A tryptophan sits at the floor of the hydrophobic pocket of FK506-binding protein 1, here a fungal version from leotiomyceta, and this pocket and its rim are the site for a nanobody design. Everything said here about structures and binding is computed, not measured.

Target: MGVEKTIITQGSGPSPQVGQKVTMEYTGWLQKEDGTKGDQFDTSVGRGDFVVNIGVGQVIKGWDEGVTQMKLGEKATLHISPDYGYGPRGFPGAIPPNSTLIFDVELKKIG

Starting nanobody: QVQLVESGGGLVQPGRSLRLSCAASGYDISDKSVAWYRQAPGKQRELVASINMGGSTYYADSVKGRFTISRDNGKNTVYLQMNSLKPEDTAVYYCNVVLFNYWGQGTQVTVSS

Backbone model:
């Protein structure tokens, strides 16, 4: 599985359908070799929430697959393998080649 | 809606300079990792330069010493200063932001006599 989701706080609402707009709070880290959070490479905290259409390739594949499994109000951790992230290319200067990513995410709004 | 708009391209003679802009709307890119790429006809898109959260910069060998990436606090914009332009720099230039998998229309740079 290219993305593994672990629930931090259960949601109780619906899950977003493919193509729906979602409003997210998130922080992203590089995963260290021991599986723990390493360097932070991105966050929405303190900057207003991130709004995107999910499931349609506007974000990395691990988000498209992971976020569509979340329920409204849910907070979760996503572990995203390189092939569902930035692959062998990475994001030069921020994400090395073949990086596994860890995101803490909250699905705050659908639509 | 999030949009990235590239601008500043044009037709210039070798040795001249251009400054490209990547302006974001609907999304704050002030301390995000941002990269410039280019794609020449018949070639794959290649990295040109990047700037990360901490402000550290990276450059492709082919542009190092000639191009400078920077950002402007308050304008939500990232720049690529291109000096000493060569015909080999001819391409469509695109910017891209970490996490958000959006590619705009780009801006054409043509370097020829």
């Amino acid at each position: 599985m290219g993305v593994e989701k672990t629930i931090i706080t259960q949601g109780s609402g619906p899950s977003p359908q493919v193509g729906q707009k979602v409003t997210m709070e998130y922080t992203g880290w590089l995963q260290k070799e021991d599986g723990t959070k390493g360097d932070q490479f991105d966050t929405s905290v303190g900057r207003g929430d991130f709004v995107v259409n999910i499931g349609v390739g506007q974000v990395i594949k691990g988000w498209d697959e992971g976020v569509t499994q979340m329920k409204l109000g849910e907070k979760a951790t996503l572990h995203i393998s390189p092939d569902y992230g930035y692959g062998p290319r990475g994001f030069p200067g921020a994400i090395p080649p073949n990086s596994t990513l860890i995101f803490d995410v909250e699905l705050k709004k659908i639509g | 809606q999030v949009q990235l708009v590239e601008s500043g391209g044009g037709l210039v003679q070798p040795g001249r300079s251009l400054r490209l802009s990547c302006a974001a709307s609907g999304y704050d890119i002030s301390d995000k990792s941002v990269a410039w790429y280019r794609q020449a006809p018949g070639k794959q898109r290649e990295l040109v330069a990047s700037i990360n959260m901490g402000g550290s910069t990276y450059y492709a060998d082919s542009v190092k010493g000639r191009f400078t990436i920077s950002r402007d606090n308050g304008k939500n914009t990232v720049y690529l200063q291109m000096n000493s332009l060569k015909p080999e720099d001819t391409a469509v230039y695109y910017c891209n932001v970490v996490l958000f998998n959006y590619w705009g229309q780009g801006t054409q740079v043509t370097v020829s006599s």

Residues are numbered sequentially along each chain, without an antibody scheme. At the outset, the binder's CDR3 puts Leu99 in the pocket beside the target's Trp63, with Val98 and Phe100 on either side. CDR1 faces the target's Asp42 and Arg47, while CDR2 meets the loop carrying its Phe91. Each step mutates the best design so far, called the parent sequence, and is compared with it.

The first step puts asparagine in place of Asp28 in CDR1, and is predicted to improve binding. The aspartate only grazes the target's Arg47, whereas the asparagine hydrogen-bonds to that residue's backbone. An amide can donate a hydrogen bond as a carboxylate cannot, which may explain the advantage. Asn28 joins the parent sequence.

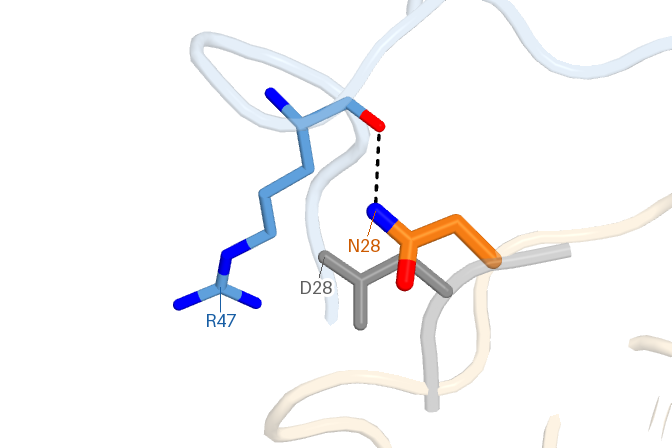
Asparagine in place of Asp28 near Arg47, with the old side chain gray, the new one orange and the target blue. Throughout, dashed lines are the polar contacts of just the one model drawn; only those that persist from model to model count as bonds in the text.

Next come tyrosine in place of Asp31, phenylalanine in place of Val34 and valine in place of Leu99, for a large predicted loss. The complex can no longer be modelled reliably. Asp31 and Val34 are marginal contacts, but Leu99 nestles among the target's Tyr26, Phe50, Val59, Ile60, Trp63 and Phe103. A shorter valine may underfill that pocket, though the other mutations could share the blame.

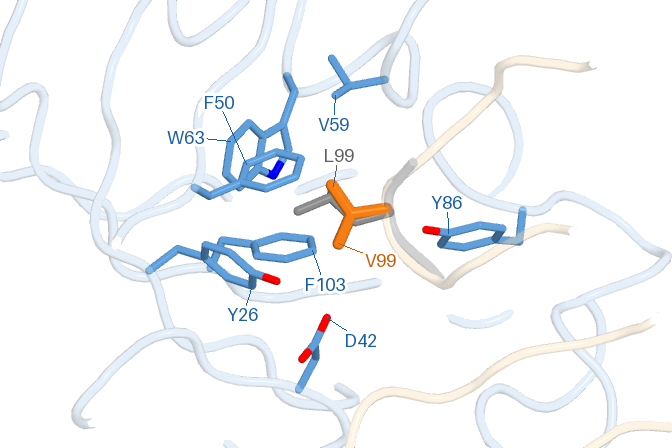
Valine in place of Leu99, with the target's Tyr26, Phe50, Trp63 and Phe103.

With threonine in place of Ser33 and alanine in place of Tyr58, predicted affinity is lower. Thr33 keeps the contact with the target's Phe91 and adds Ala94, but trimming the CDR2 tyrosine removes its contact with the target's Pro92. Aromatic rings sit well against proline, so that loss plausibly outweighs the addition.

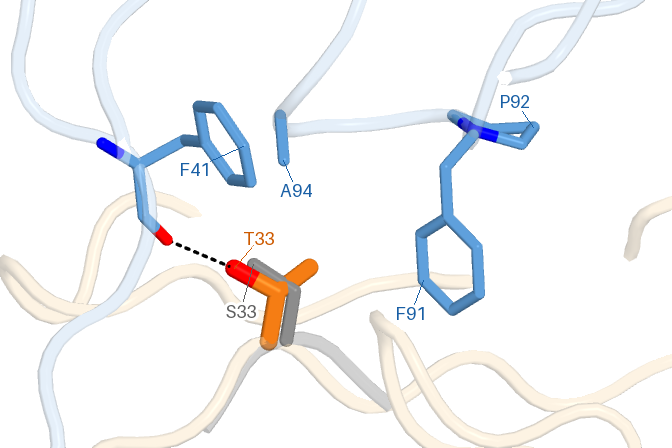
Threonine in place of Ser33, by the target's Phe91, Pro92 and Ala94.

Leucine in place of Met53 in CDR2 is expected to hurt. Methionine lies along the target's Gln40, Phe41 and Asp42, which leucine merely brushes. The long, unbranched side chain probably follows this strand more easily.

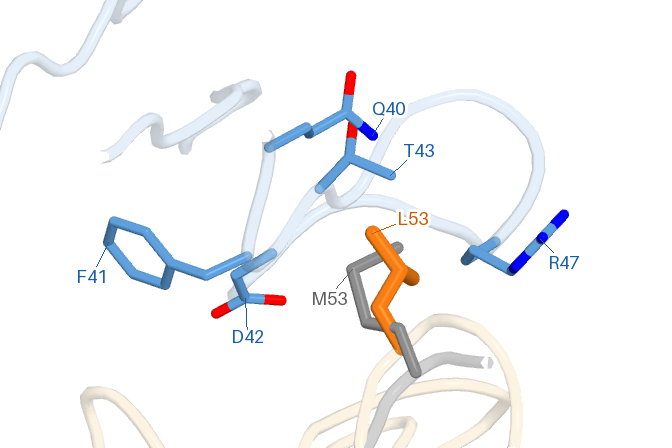
Leucine in place of Met53, beside the target's Gln40, Phe41 and Asp42.

Tyrosine in place of Val97, at the start of CDR3, is far inferior by the score. Neither residue makes much contact with the target's Phe91, but the binder's Asn101 loses its hydrogen bond to the backbone of the target's Gly57. The bulky ring may disturb the shape of the loop.

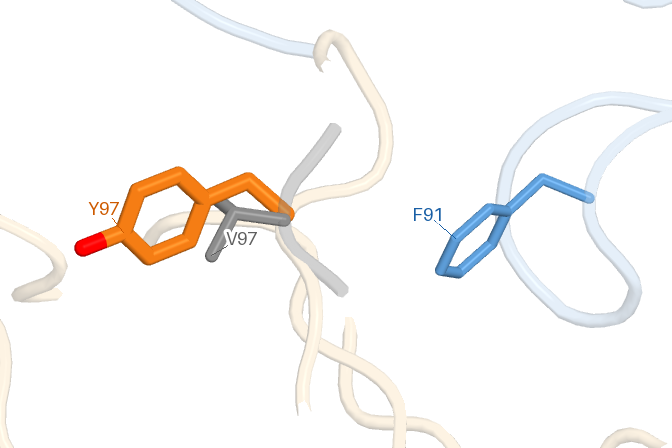
Tyrosine in place of Val97, near the target's Phe91.

Threonine in place of Asn101 leaves predicted affinity about the same. The hydrogen bonds to the backbone of the target's Gly57 and Gln58 survive, while packing shifts from Gln58 and Val59 to Val59 and Ile60. Either polar residue seems adequate, and the parent sequence keeps asparagine.

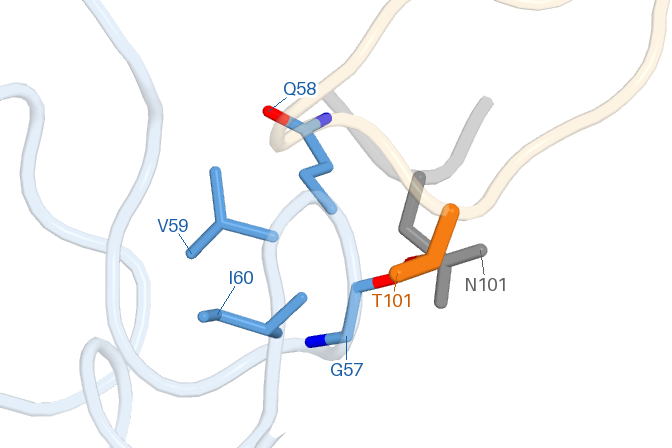
Threonine in place of Asn101, along the target's Gly57 to Ile60.

Tryptophan in place of Leu99 is predicted to impair binding severely. No dependable binding mode emerges to replace leucine's pocket contacts and its backbone hydrogen bonds to the target's Ile60 and Tyr86. Since this mutation comes alone, the result belongs to it: the indole is probably too large to enter from this loop position.

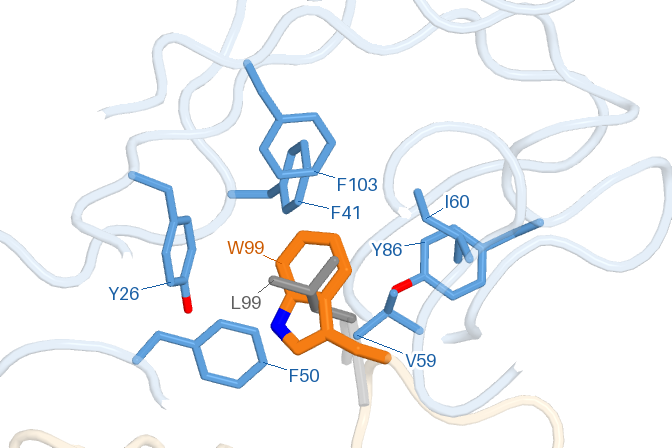
Tryptophan in place of Leu99, among the target's Tyr26, Phe50, Ile60 and Tyr86.

The next step combines glutamate in place of Met53, tyrosine in place of Leu99 and histidine in place of Tyr102, and predicted affinity is much lower. The model cannot settle on a placement. Tyr102 has no stable contact to lose, so the likelier causes are a bulky ring in the pocket and a negative charge near the target's Asp42.

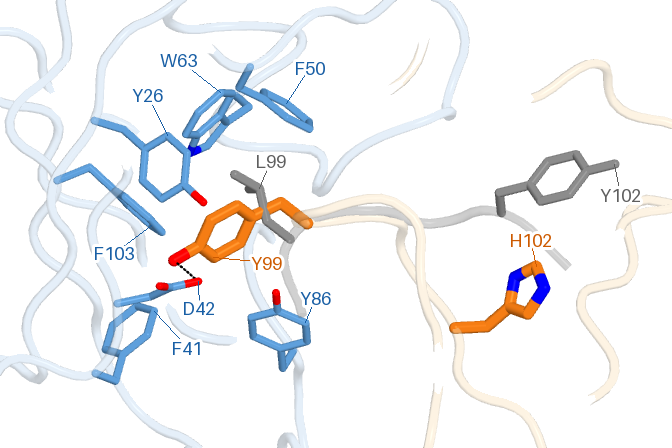
Tyrosine in place of Leu99 and histidine in place of Tyr102, with the target's Tyr26, Trp63 and Phe103.

Alanine in place of Ser33 brings a predicted gain. Both residues rest against the target's Phe91, so the contacts alone do not explain it. Perhaps a methyl group suits the aromatic face better than a hydroxyl with no partner on the target. Ala33 is carried forward.

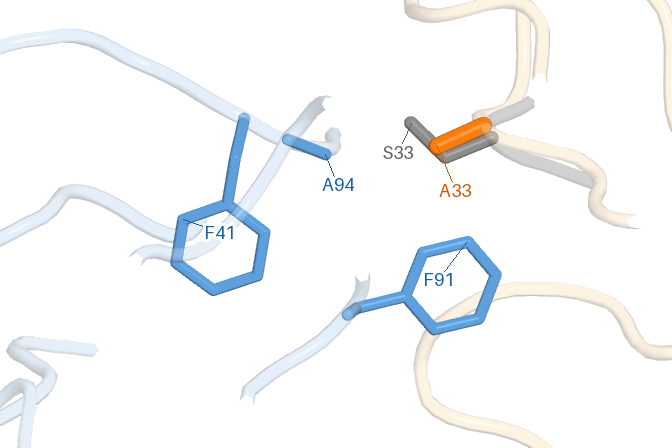
Alanine in place of Ser33, near the target's Phe41, Phe91 and Ala94.

Asparagine in place of Val97, together with tryptophan in place of Leu99, is expected to hurt badly. Again there is no trustworthy model of the complex. The tryptophan does as much by itself, so this says little about Asn97.

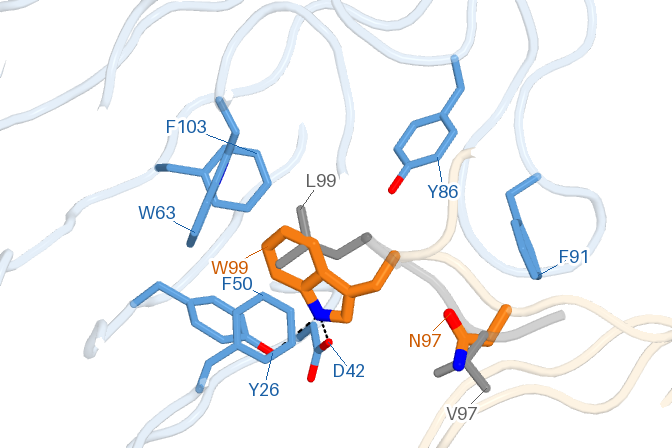
Asparagine in place of Val97 and tryptophan in place of Leu99, with the target's Trp63, Tyr86 and Phe91.

Isoleucine in place of Val98 scores about level with the parent sequence. It keeps the target's Phe41, Asp42 and Phe91 as neighbours and trades Tyr86 for Ile95. This largely hydrophobic patch apparently accepts the extra carbon without rewarding it, and valine stays.

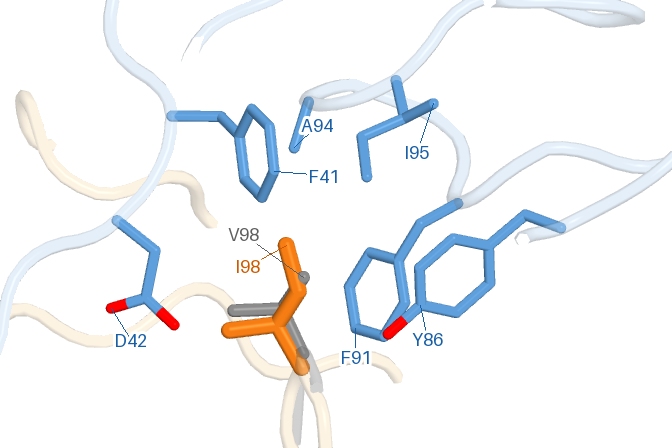
Isoleucine in place of Val98, among the target's Phe41, Tyr86, Phe91 and Ile95.

Glycine in place of Met53, leucine in place of Val98 and tyrosine in place of Phe100 add up to a predicted loss. Glycine gives up the contacts with the target's Gln40 to Thr43. Leu98 trades the target's Asp42 for Ile95, Tyr100 reaches its Gln58, and the binder's Leu99 slips away from Ile60. Losing methionine is a reasonable suspect, given the earlier leucine result.

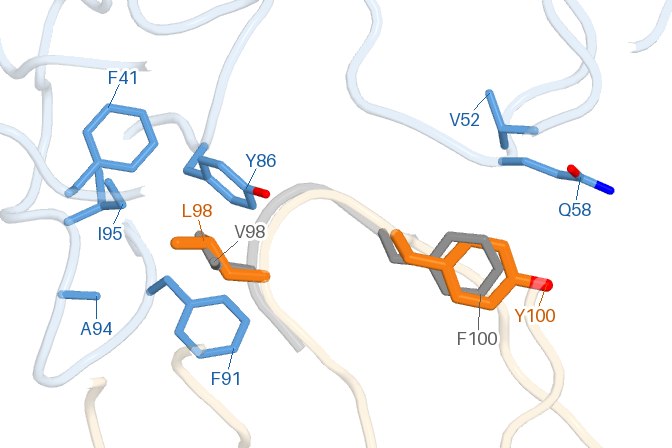
Leucine in place of Val98 and tyrosine in place of Phe100, with the target's Phe41, Val52, Gln58 and Ile95.

Pairing lysine in place of Gly54 with tyrosine in place of Phe100 is superior by the score. Position 54 in CDR2 has no lasting target contact either way. Tyr100 stays against the target's Val52 and exchanges Phe50 for Gln58, a polar neighbour that may suit its hydroxyl. The credit cannot be divided, and both mutations enter the parent sequence.

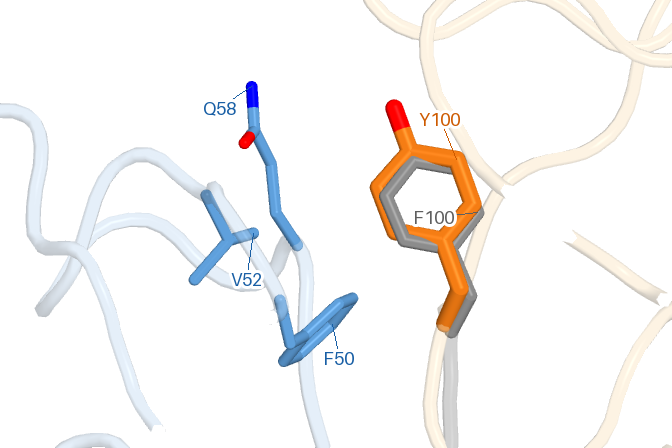
Tyrosine in place of Phe100, with the target's Phe50, Val52 and Gln58.

Serine in place of Asn101 makes no real difference to predicted binding. It loses the hydrogen bond to the target's Gly57 and the packing against Gln58, but retains the backbone pairing with Gln58 and the contact with Val59. The main chain may do most of the work here. Asparagine remains.

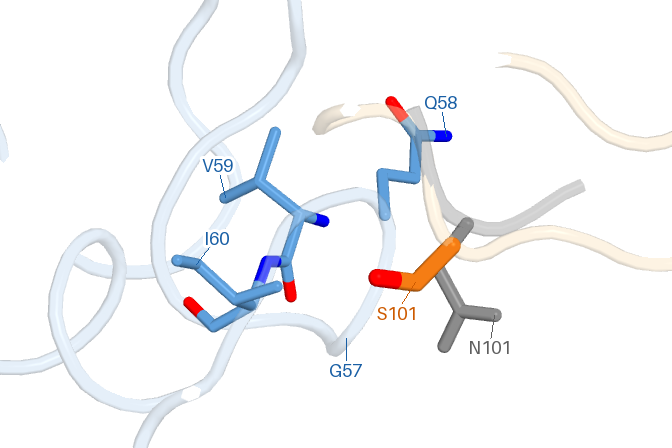
Serine in place of Asn101, beside the target's Gly57, Gln58 and Val59.

Tyrosine in place of Leu99 with glycine in place of Asn101 produces a large predicted loss. The docking becomes too uncertain to read. An oversized pocket residue would fit the tryptophan result, although glycine could also loosen the stretch of CDR3 that pairs with the target's Gln58.

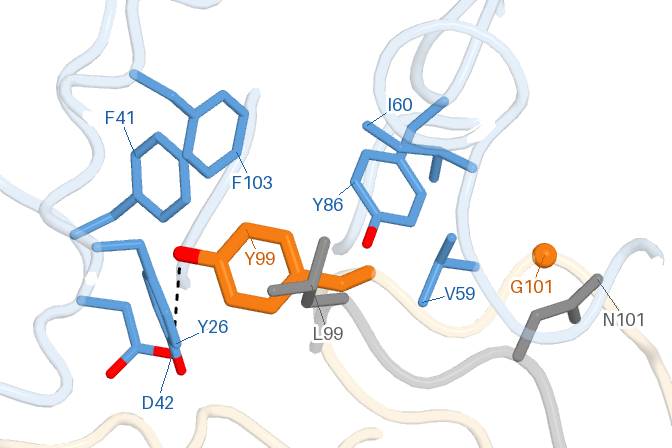
Tyrosine in place of Leu99 and glycine in place of Asn101, with the target's Tyr26, Val59, Ile60 and Tyr86.

Leucine in place of Ala33 is predicted to impair binding. It reaches beyond the target's Phe91 to Ala94 and Ile95, and the binder's Tyr58 picks up Gly93. The binder's Lys32 also moves away from the like-charged Arg47. However, the binder's Asn52 loses its hydrogen bond to the Gly93 backbone, suggesting that the added bulk shifts the fit against this loop.

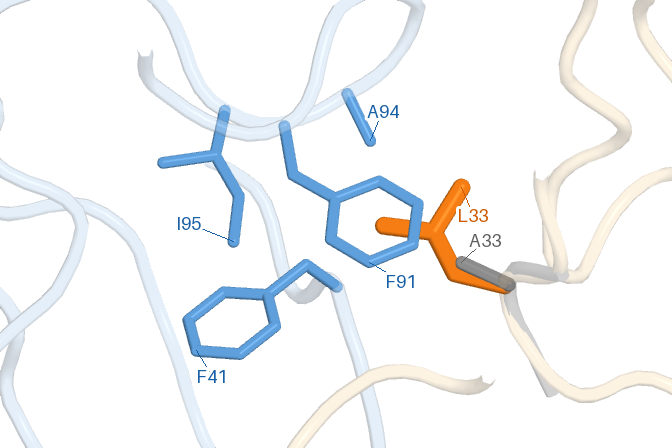
Leucine in place of Ala33, against the target's Phe91, Ala94 and Ile95.

Glutamine in place of Asn28 plus leucine in place of Lys32 is far inferior by the score. Lysine forms a salt bridge with the target's Asp42 and hydrogen bonds to its Tyr26 and the Thr43 backbone, whereas leucine just leans on Arg47. Gln28 still bonds to Arg47, now through its own backbone, and the binder's Tyr27 gains contacts there too. Losing the lysine's polar network probably outweighs those gains and the relief of its repulsion with Arg47.

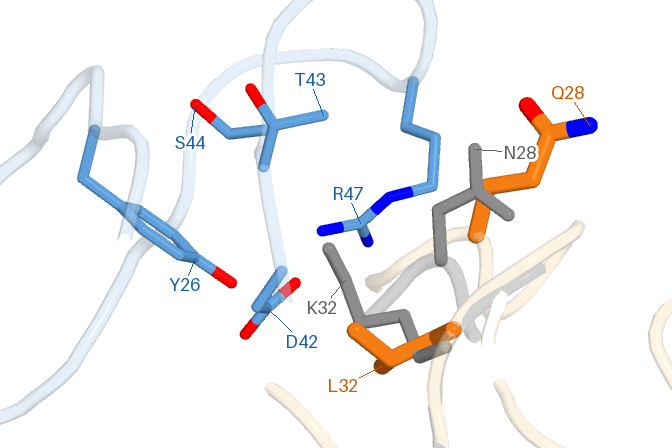
Glutamine in place of Asn28 and leucine in place of Lys32, with the target's Tyr26, Asp42, Thr43 and Arg47.

With glycine in place of Asn28 and isoleucine in place of Val97, predicted affinity falls. Glycine drops the hydrogen bond to the backbone of the target's Arg47, and Ile97 remains peripheral to Phe91. A new bond from the binder's Tyr27 to the target's Tyr26 apparently does not compensate. Either mutation could contribute.

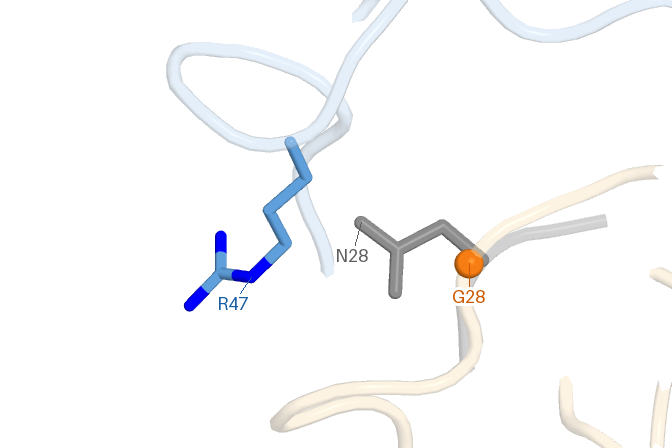
Glycine in place of Asn28, near the target's Arg47.

Glycine in place of Ala35, glutamine in place of Asn52 and glutamate in place of Tyr100 are together expected to help. Gln52 lies against the target's Gly93 and Ala94, moving its hydrogen bond from the Gly93 backbone to that of Ala94. Glu100 leaves the target's Val52 and Gln58 for Phe50, and the binder's Gln1 now hydrogen-bonds to the backbone of Val51 and Gln58. Meanwhile Gly35 and Ala33 withdraw from the target's Phe91, and the Asn28 side chain loses its bond to Arg47. The interface seems to resettle as a whole, so no single mutation earns the credit. All three are kept.

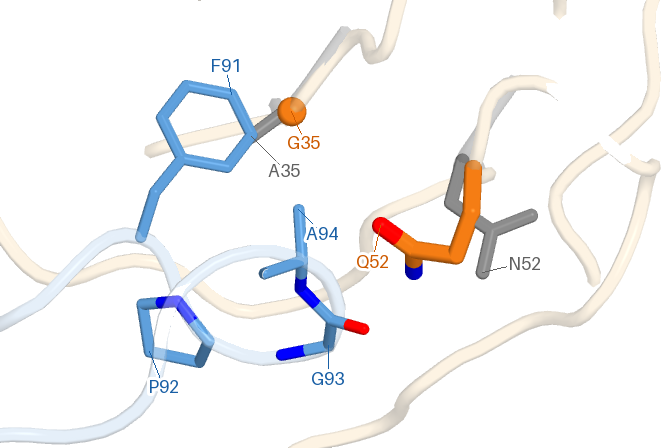
Glutamine in place of Asn52 and glycine in place of Ala35, by the target's Phe91 to Ala94.

That design is the best overall, with a confidently modelled interface and a large predicted gain over the start. It carries Asn28, Ala33, Gly35, Gln52, Lys54 and Glu100.

Final nanobody: QVQLVESGGGLVQPGRSLRLSCAASGYNISDKAVGWYRQAPGKQRELVASIQMKGSTYYADSVKGRFTISRDNGKNTVYLQMNSLKPEDTAVYYCNVVLENYWGQGTQVTVSS

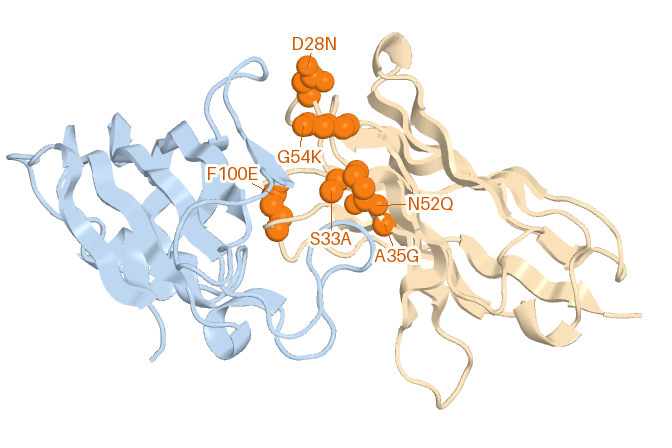
The final complex, with the target pale blue, the binder pale orange and the side chains that differ from the start as orange spheres.

For this target, the predictions favor leucine at binder position 99, filling the Trp63 pocket, with valine or isoleucine at 98 against Phe41 and Phe91. Position 101 takes asparagine, threonine or serine while its backbone pairs with the target's Gln58. Position 100 looks more permissive, since both tyrosine and glutamate appear in improved designs.

Around the rim, the models favor lysine at 32 for the target's Asp42, methionine at 53 along its Phe41 strand, and asparagine over aspartate at 28. Facing the Phe91 loop, they prefer alanine at 33, and the best design has an amide at 52 bonding to the loop's backbone and tyrosine at 58 against Pro92. They argue against large aromatics at 97 or 99, bulk at 33, and shortening Met53. Every design that replaces Leu99, and the one that replaces Lys32, is predicted to bind far worse, so those are the residues to preserve first.